The target was a tetratricopeptide repeat protein from Thalassospira.

Target sequence: MDRNGETPKMIKACAVMMMLAAPLLAGNAFAMGSSDSWSSEGTDLSAVTELVDTGMYDMAIDKIETMLEEDPENADLYNYLAYSQRKMGDFDSAAQNYERVLMIDPEHVGALEYQGELFLQTGKPEMAQENLARLEQLCGMDCEEYKTLASSITN

Starting binder sequence: MIILDEEDKEEAKEIIAALDRRIAILRKKEAEVPPGSEEAQRLFKELIASLRIRNVFKKLLEENA

Predicted complex (target, then binder):
């Protein structure tokens, strides 16, 4: 009888499948650089951006959570999720999801701006200043994300 | 191309179920620690890896449906 058939088999199968699937999963390096012609075939953000732009944040959240099951490394999805949660006043969930964006894409200027806004809303202006400095380093003082956060800090 | 017989399909479903349980545990643990902490970062990386593997098996089943 195979004494390894229950637990070790599943663990070994996961490891083997991870190695066999690595080239397909390494296609996450399809990321935007050289593959900016790469359309997100599993991820069309237009419906999400429409819901967010029209203020339908609860619907955006539901749709984004569904999309993340299929595309769990999509920084933009976490960013829209956090933005929608922040707009609905769920600051704890928004904080978690902005951190997820920046773990996936540390140079995500949109998330740096919005997380900065969240820091201001939650009484952490020193952390918003750190995000502003990071934005200046990444995109300069003329980028929209920098200017928007800087304005929020001074107002 | 990977072709699965019926025993392979059942094994893939068991792996997906085990990964779904692991994913649920990781999400709960991540929610219990401060955002941005080292522990939250490690849990999120592990969560992503589990989701990627689960999705590979799900796609494999779909291709053999």
């Amino acid at each position: 009888m195979d004494r390894n058939g229950e637990t070790p088999k599943m663990i070994k199968a996961c490891a083997v499948m991870m190695m066999l699937a690595a080239p397909l999963l390494a296609g996450n390096a399809f990321a935007m650089g050289s593959s900016d012609s790469w359309s997100s075939e599993g991820t069309d953000l237009s419906a999400v951006t429409e819901l967010v732009d029209t203020g339908m944040y609860d619907m955006a959240i539901d749709k984004i959570e569904t999309m993340l099951e299929e595309d769990p490394e999509n920084a933009d999805l976490y960013n829209y999720l956090a933005y929608s949660q922040r707009k609905m006043g769920d600051f704890d969930s928004a904080a978690q999801n902005y951190e997820r964006v920046l773990m996936i894409d540390p140079e995500h200027v949109g998330a740096l701006e919005y997380q900065g806004e969240l820091f201001l809303q939650t009484g952490k202006p020193e952390m918003a200043q750190e995000n502003l400095a990071r934005l200046e380093q990444l995109c300069g003082m003329d980028c929209e994300e920098y200017k928007t956060l800087a304005s929020s800090i001074t107002n | 191309m990977i072709i699965l017989d019926e025993e392979d399909k059942e094994e893939a479903k068991e792996i997906i179920a085990a990964l779904d349980r692991r994913i649920a545990i990781l999400r709960k643990k991540e929610a219990e620690v401060p955002p941005g902490s080292e522990e939250a970062q490690r849990l999120f990386k592990e969560l992503i890896a589990s989701l990627r593997i689960r999705n590979v098996f799900k796609k494999l089943l779909e291709e053999n449906a």

Every structure and binding outcome here came from computation, not from experimental measurement.

## Variant 1: P35L and N55H

Binder P35, in a loop, rested against target A95 and Q96, while N55, in helix 2, hydrogen-bonded to the backbone of target E69. With P35L and N55H together, the variant ranked better than the start and became the current lead.

L35 kept proline's partners and also reached target E99, and H55 lay against target E70. Binder R52 gained contact with target P72, while binder R27 lost its salt bridge to E69. Added packing may have helped, but this comparison could not separate the edits.

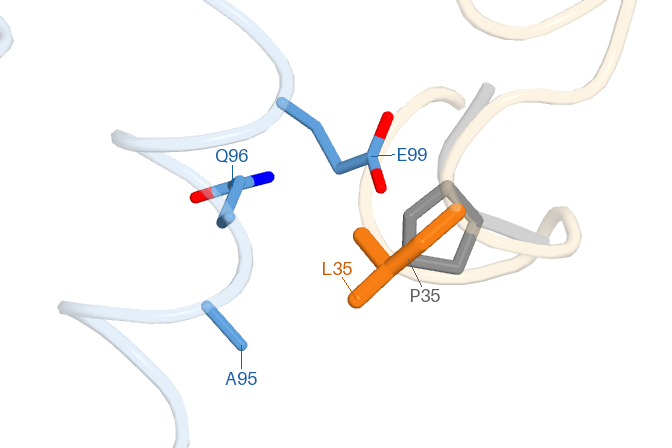
P35L beside target A95, Q96 and E99, with the old binder laid onto the new pose; the old side chain is gray, the new one orange and the target's residues blue. In every panel, a dashed line is a polar contact in that particular model; the discussion ignores those that don't recur across predictions.

## Variant 2: L35P

L35P restored proline where the binder's leucine touched target A95, Q96 and E99, leaving H55 in place. It ranked worse, and leucine was kept.

Proline met the same residues, so the contacts did not explain the drop. The reversal did isolate a benefit from leucine, which may have fitted this surface more closely or freed the loop from proline's backbone constraint.

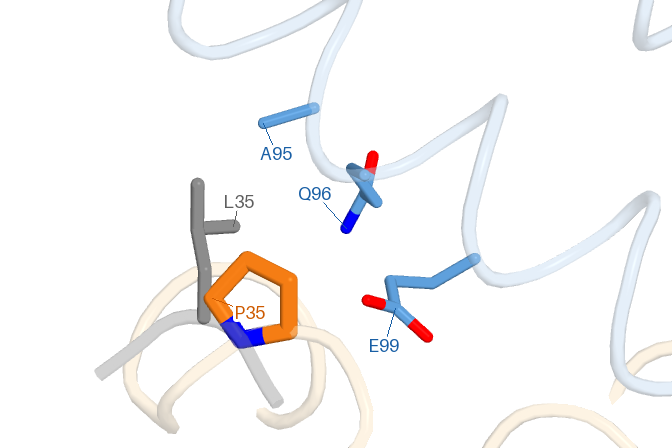
L35P beside target A95, Q96 and E99.

## Variant 3: L51F

In binder helix 2, L51 sat against target P72. Enlarging it through L51F gave a variant that ranked far worse than the current lead.

F51 still touched P72, but neighboring binder R52 no longer did. The rigid aromatic ring was probably too bulky here and disturbed the packing around the proline.

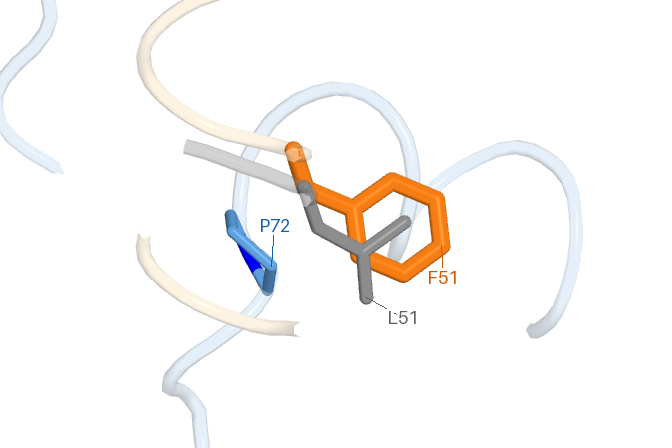
L51F next to target P72.

## Variant 4: L35G

L35G removed the binder side chain that lay across target A95, Q96 and E99. The variant ranked far worse.

It could not be placed reliably on the target. Glycine offers no side chain for packing and makes a loop more flexible, and either effect could have contributed.

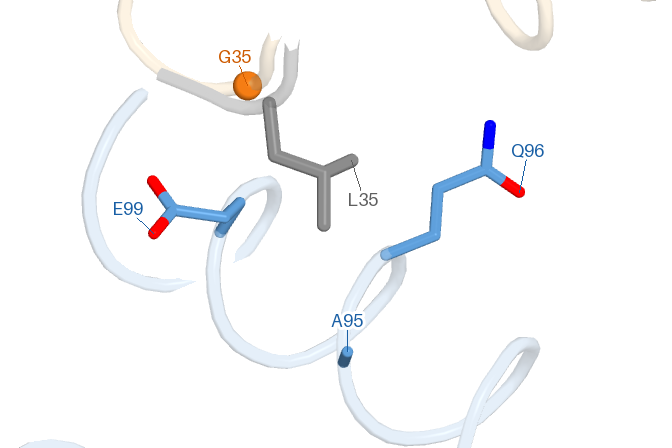
L35G laid onto the earlier design's pose, with target A95, Q96 and E99.

## Variant 5: F44W

Binder F44, in helix 2, nestled among target Y78, R100, M103 and I104. F44W kept the position aromatic while enlarging it, and ranked far worse.

No dependable binding arrangement emerged. This largely hydrophobic patch seemed to accommodate a phenyl ring but not tryptophan's wider indole, which also carries a polar NH.

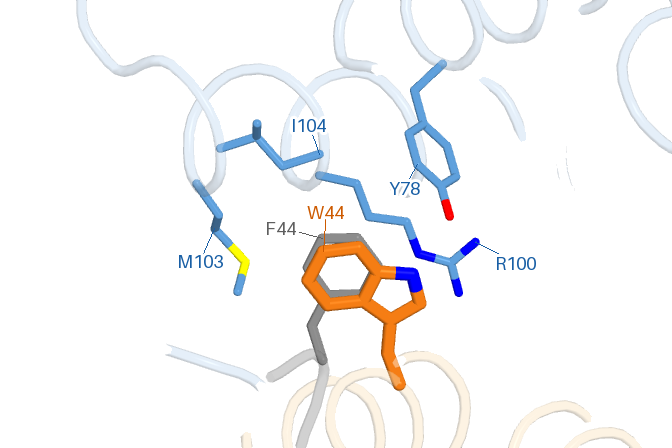
F44W with target Y78, R100, M103 and I104.

## Variant 6: H55F

H55F replaced the binder histidine lying against target E70 with a nonpolar ring. This variant ranked better and took over as the current lead.

F55 contacted both target E69 and E70. Although glutamate ends in a charge, its methylene groups offer a nonpolar surface, which phenylalanine plausibly covered better than histidine had.

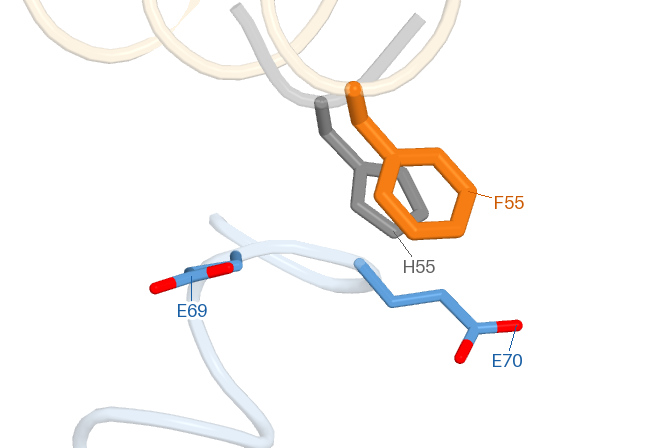
H55F beside target E69 and E70.

## Variant 7: L35Y

L35Y put a large aromatic residue in the binder loop, where leucine met target A95, Q96 and E99. The result ranked worse than the current lead.

Y35 retained those contacts and added a hydrogen bond to the backbone of target D92, but the binder shifted. Making room for the ring may have cost more than the hydrogen bond returned.

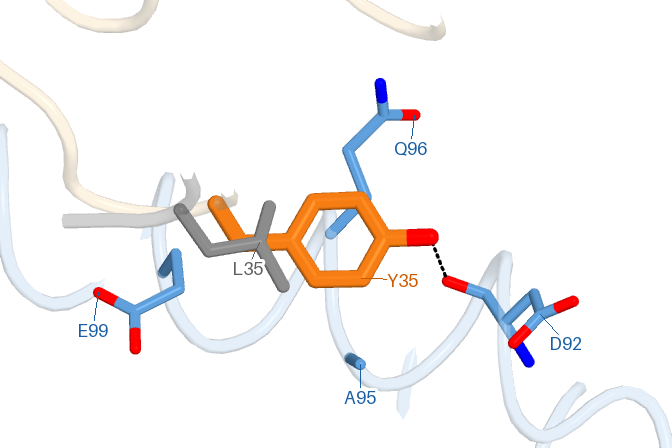
L35Y with target D92, A95, Q96 and E99.

## Variant 8: F55I

The binder ring covering target E69 and E70 gave way to a branched aliphatic side chain in F55I. The variant ranked worse, so F55 stayed.

The binder moved, and I55 touched target W38 and P72 as well as both glutamates. Binder E7 formed a salt bridge with target R3, and binder E11 and I15 met target P8 and I11, respectively. However, binder R52 lost target P72, and binder K58 lost a salt bridge to target E69. The new contacts apparently did not compensate for disturbing helix 2.

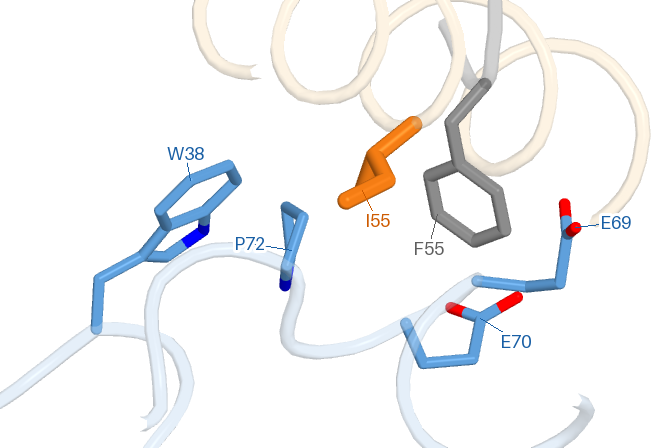
F55I with target W38, E69, E70 and P72.

## Variant 9: E30L and F55Y

Binder E30, in helix 1, touched target Q96 and formed a salt bridge with target R100, while binder F55 covered target E69 and E70. Combining E30L with F55Y produced a variant that ranked far worse.

Its position on the target was unresolved. E30L removed the charge that paired with R100, and F55Y added a hydroxyl that might have been awkward to bury. Either or both could have been responsible.

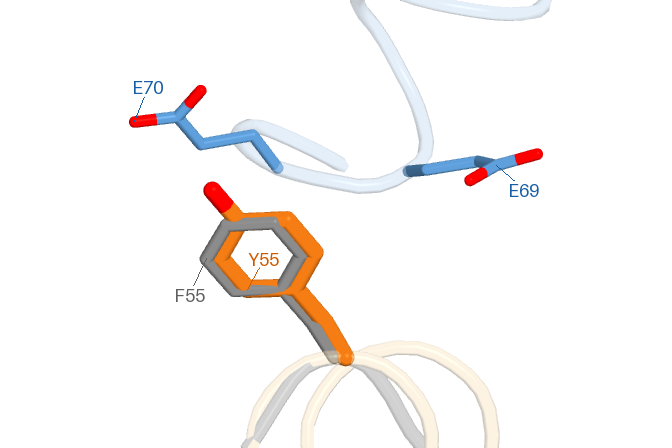
F55Y laid onto the earlier design's pose, with target E69 and E70.

## Variant 10: L51I

L51I changed the shape, but not the size, of the binder side chain resting on target P72. It ranked better, and the edit was carried forward in the current lead.

I51 held on to P72 and also reached target E69. Branching nearer the backbone probably suited this spot, and together with L51F the result suggested that a compact fit mattered more than hydrophobic bulk.

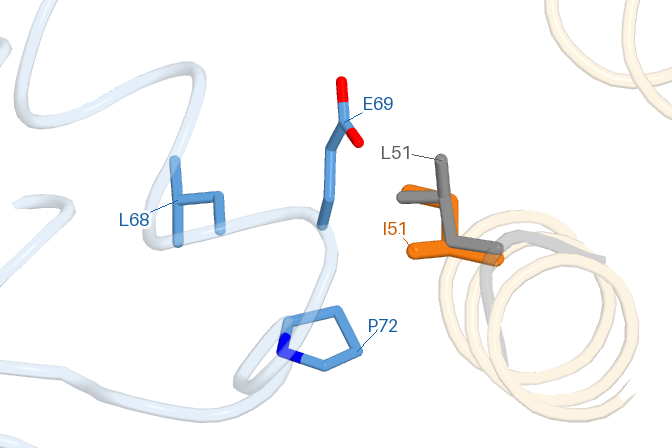
L51I with target L68, E69 and P72.

## Variant 11: F44I and K45N

In the current lead, binder F44 contacted target F30, Y78, R100, M103 and I104, and binder K45 also leaned on F30. A variant carrying F44I and K45N ranked far worse.

The prediction settled on no reliable complex. Isoleucine may have underfilled the space occupied by the ring, and asparagine lacks lysine's long aliphatic stem, but their separate effects were unknown.

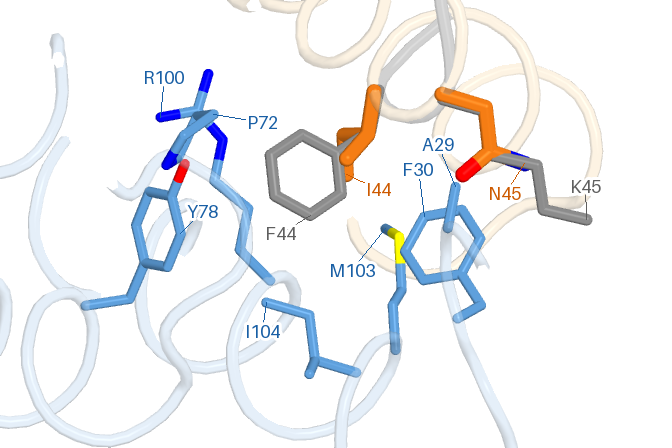
F44I and K45N laid onto the earlier design's pose, with target residues including F30, Y78, R100, M103 and I104.

## Variant 12: L4F and V56L

Neither binder L4, in a loop, nor V56, in helix 2, touched the target consistently. With L4F and V56L the ranking was essentially unchanged, and the current lead stood.

Neither larger side chain found a lasting partner, which probably explained why the extra hydrophobic surface brought no gain.

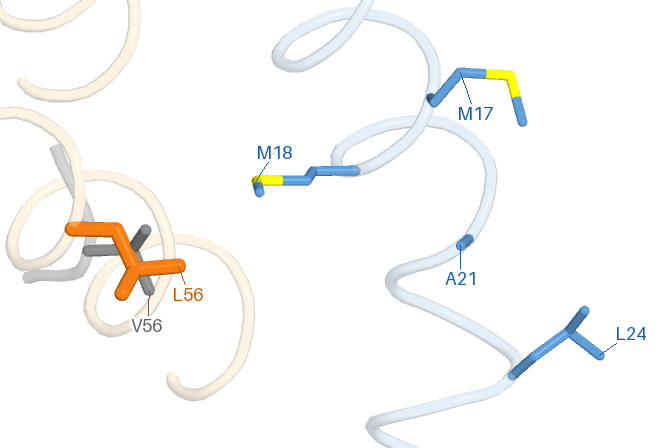
V56L with target M17, M18, A21 and L24.

## Variant 13: L4D

L4D introduced a negative charge at the same binder loop position, where leucine had no regular target partner. The variant ranked about level with the current lead and was not adopted.

D4 likewise made no persistent contact, although binder F57 picked up target A15. Tolerance of both an aromatic and an acidic residue suggested that position 4 contributed little to the interface.

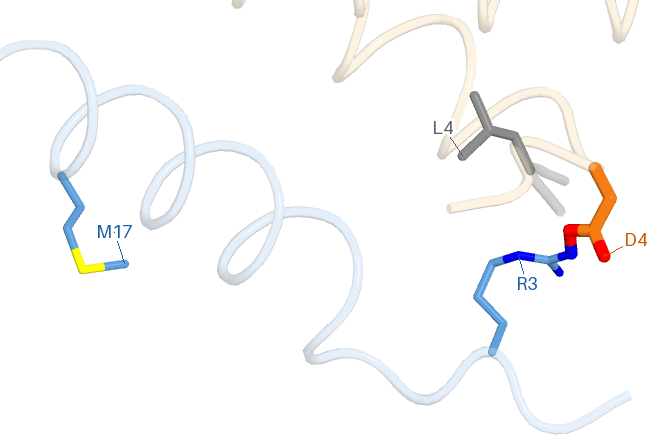
L4D with target R3 and M17.

## Variant 14: F44L and I53V

F44L and I53V trimmed two side chains in binder helix 2: F44, set among target F30, Y78, R100, M103 and I104, and I53, which met target M18. The pair ranked worse.

L44 kept R100, M103 and I104 but lost the aromatic F30 and Y78, and V53 only grazed M18. Binder A40 gained contact with target M103. Lost aromatic packing was a plausible cause, though the shorter side chain at position 53 could also have contributed.

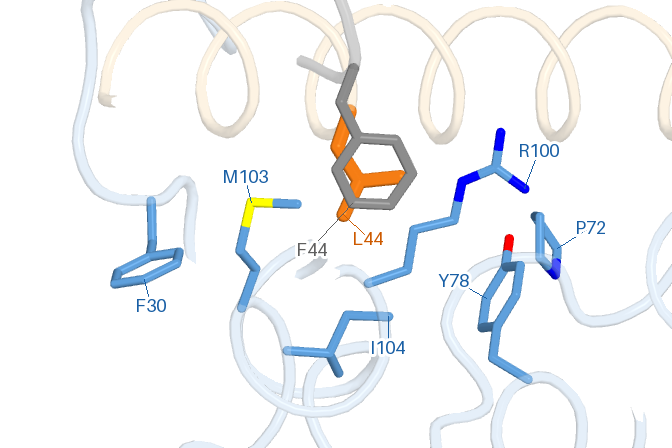
F44L with target F30, P72, Y78, R100, M103 and I104.

## Variant 15: I15M

Binder I15, in helix 1, had no stable contact with the target. I15M made little difference to the ranking and was not retained.

The binder's placement shifted, yet the more flexible methionine also found no steady partner, consistent with a position outside the main interface.

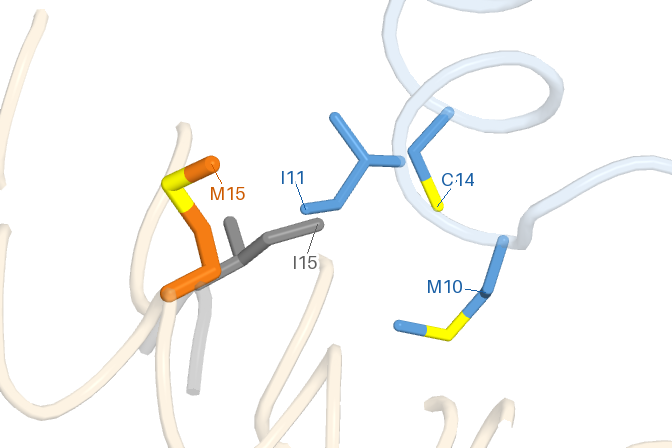
I15M with target M10, I11 and C14.

## Variant 16: F55R and K58R

Binder F55 lay against target E70, and K58, further along helix 2, formed a salt bridge with target E69. With F55R and K58R, the variant ranked worse than the current lead.

R55 both touched E70 and formed a salt bridge with it, R58 preserved the bridge to E69, and binder R54 gained one to E69 too. Exposed charge pairs compete with water and may have been worth less than the ring's packing, although neither edit was tested alone.

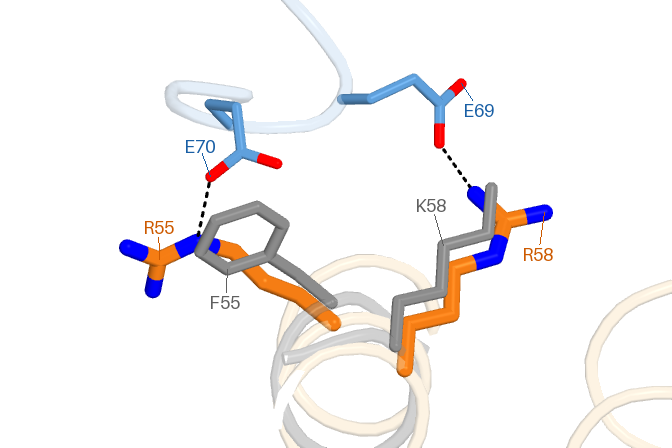
F55R and K58R beside target E69 and E70.

## Variant 17: D8K

D8K reversed the charge of a binder helix 1 residue that only brushed target K9. The ranking hardly moved, and the current lead was kept.

K8 made no sustained contact, while the binder shifted and its I15 met target M17. The original contact with K9 had probably counted for little.

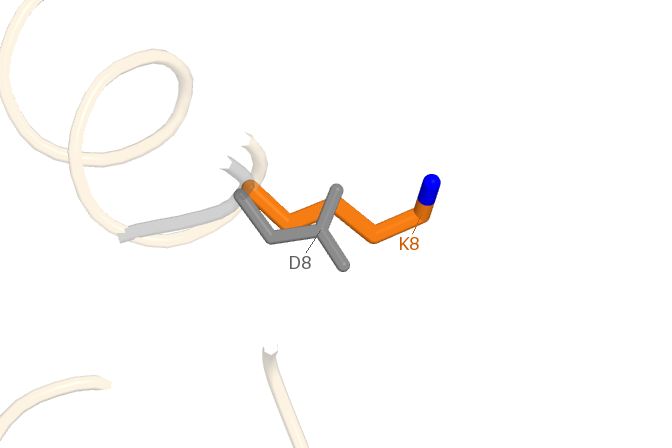
D8K with the old binder laid onto the new pose and no target residue near enough to draw.

## Variant 18: F55N

F55N returned the starting asparagine to the binder position where phenylalanine covered target E70. This reversal ranked worse.

N55 again hydrogen-bonded to the backbone of target E69, and binder R27 and R54 formed salt bridges with that glutamate. Meanwhile, binder I51 lost its contact with E69, K58 its salt bridge to E69, and R52 its contact with target P72. Phenylalanine appeared to support a helix 2 arrangement that these polar interactions could not replace.

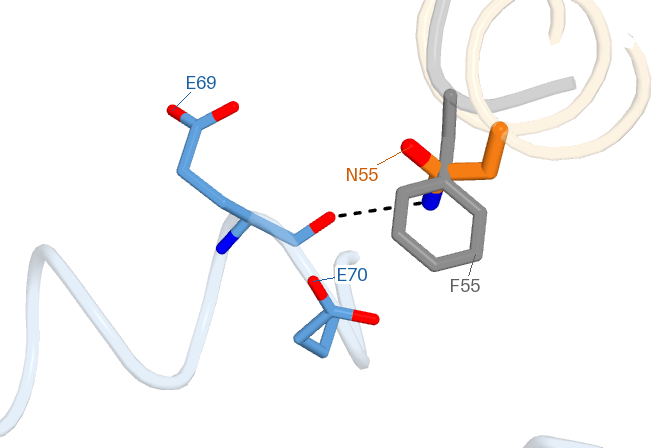
F55N beside target E69 and E70.

## The final design and the target's preferences

The best design was variant 10, which carried P35L, L51I and N55F, the last reached by way of histidine. It ranked far better than the start, and its interface was predicted with confidence.

Final binder sequence: MIILDEEDKEEAKEIIAALDRRIAILRKKEAEVPLGSEEAQRLFKELIASIRIRFVFKKLLEENA

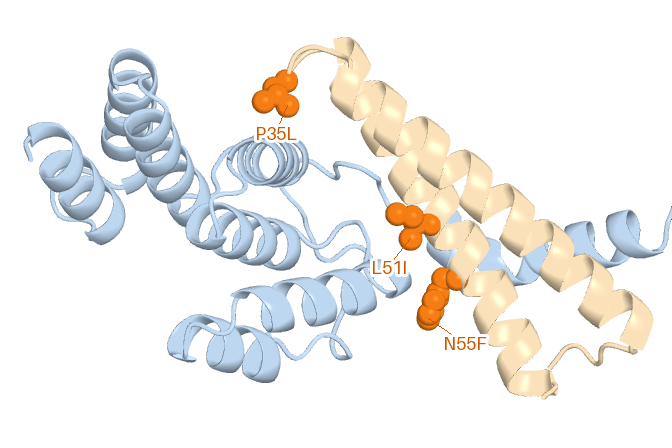
The whole final complex, with the target pale blue, the binder pale orange and the side chains that differ from the start as orange spheres.

The predictions favored a binder whose helix 2 spanned two target patches. At the first, formed by target F30, Y78, R100, M103 and I104, they favored phenylalanine at binder position 44. Tryptophan ranked far worse, and aliphatic replacements also lost ground, though only tested alongside other edits. At the second, around target E69, E70 and P72, they favored compact isoleucine at binder position 51 and phenylalanine at 55. In the binder loop, leucine at 35 suited target A95 and Q96 better than proline, glycine or tyrosine.

Binder Q41, K45, I48 and I53 supplied further packing, and salt bridges joined binder D5, E30, R52 and K58 to target K9, R100, E73 and E69, respectively. None of these binder residues was edited alone, so their individual importance remained uncertain. Edits at binder positions 4, 8, 15 and 56 had little effect.

Overall, the predictions favored closely fitted nonpolar side chains, even beside acidic target residues. They argued against oversized rings at binder positions 35, 44 and 51, against glycine at 35, and against trading the phenyl ring at 55 for extra hydrogen bonds or salt bridges.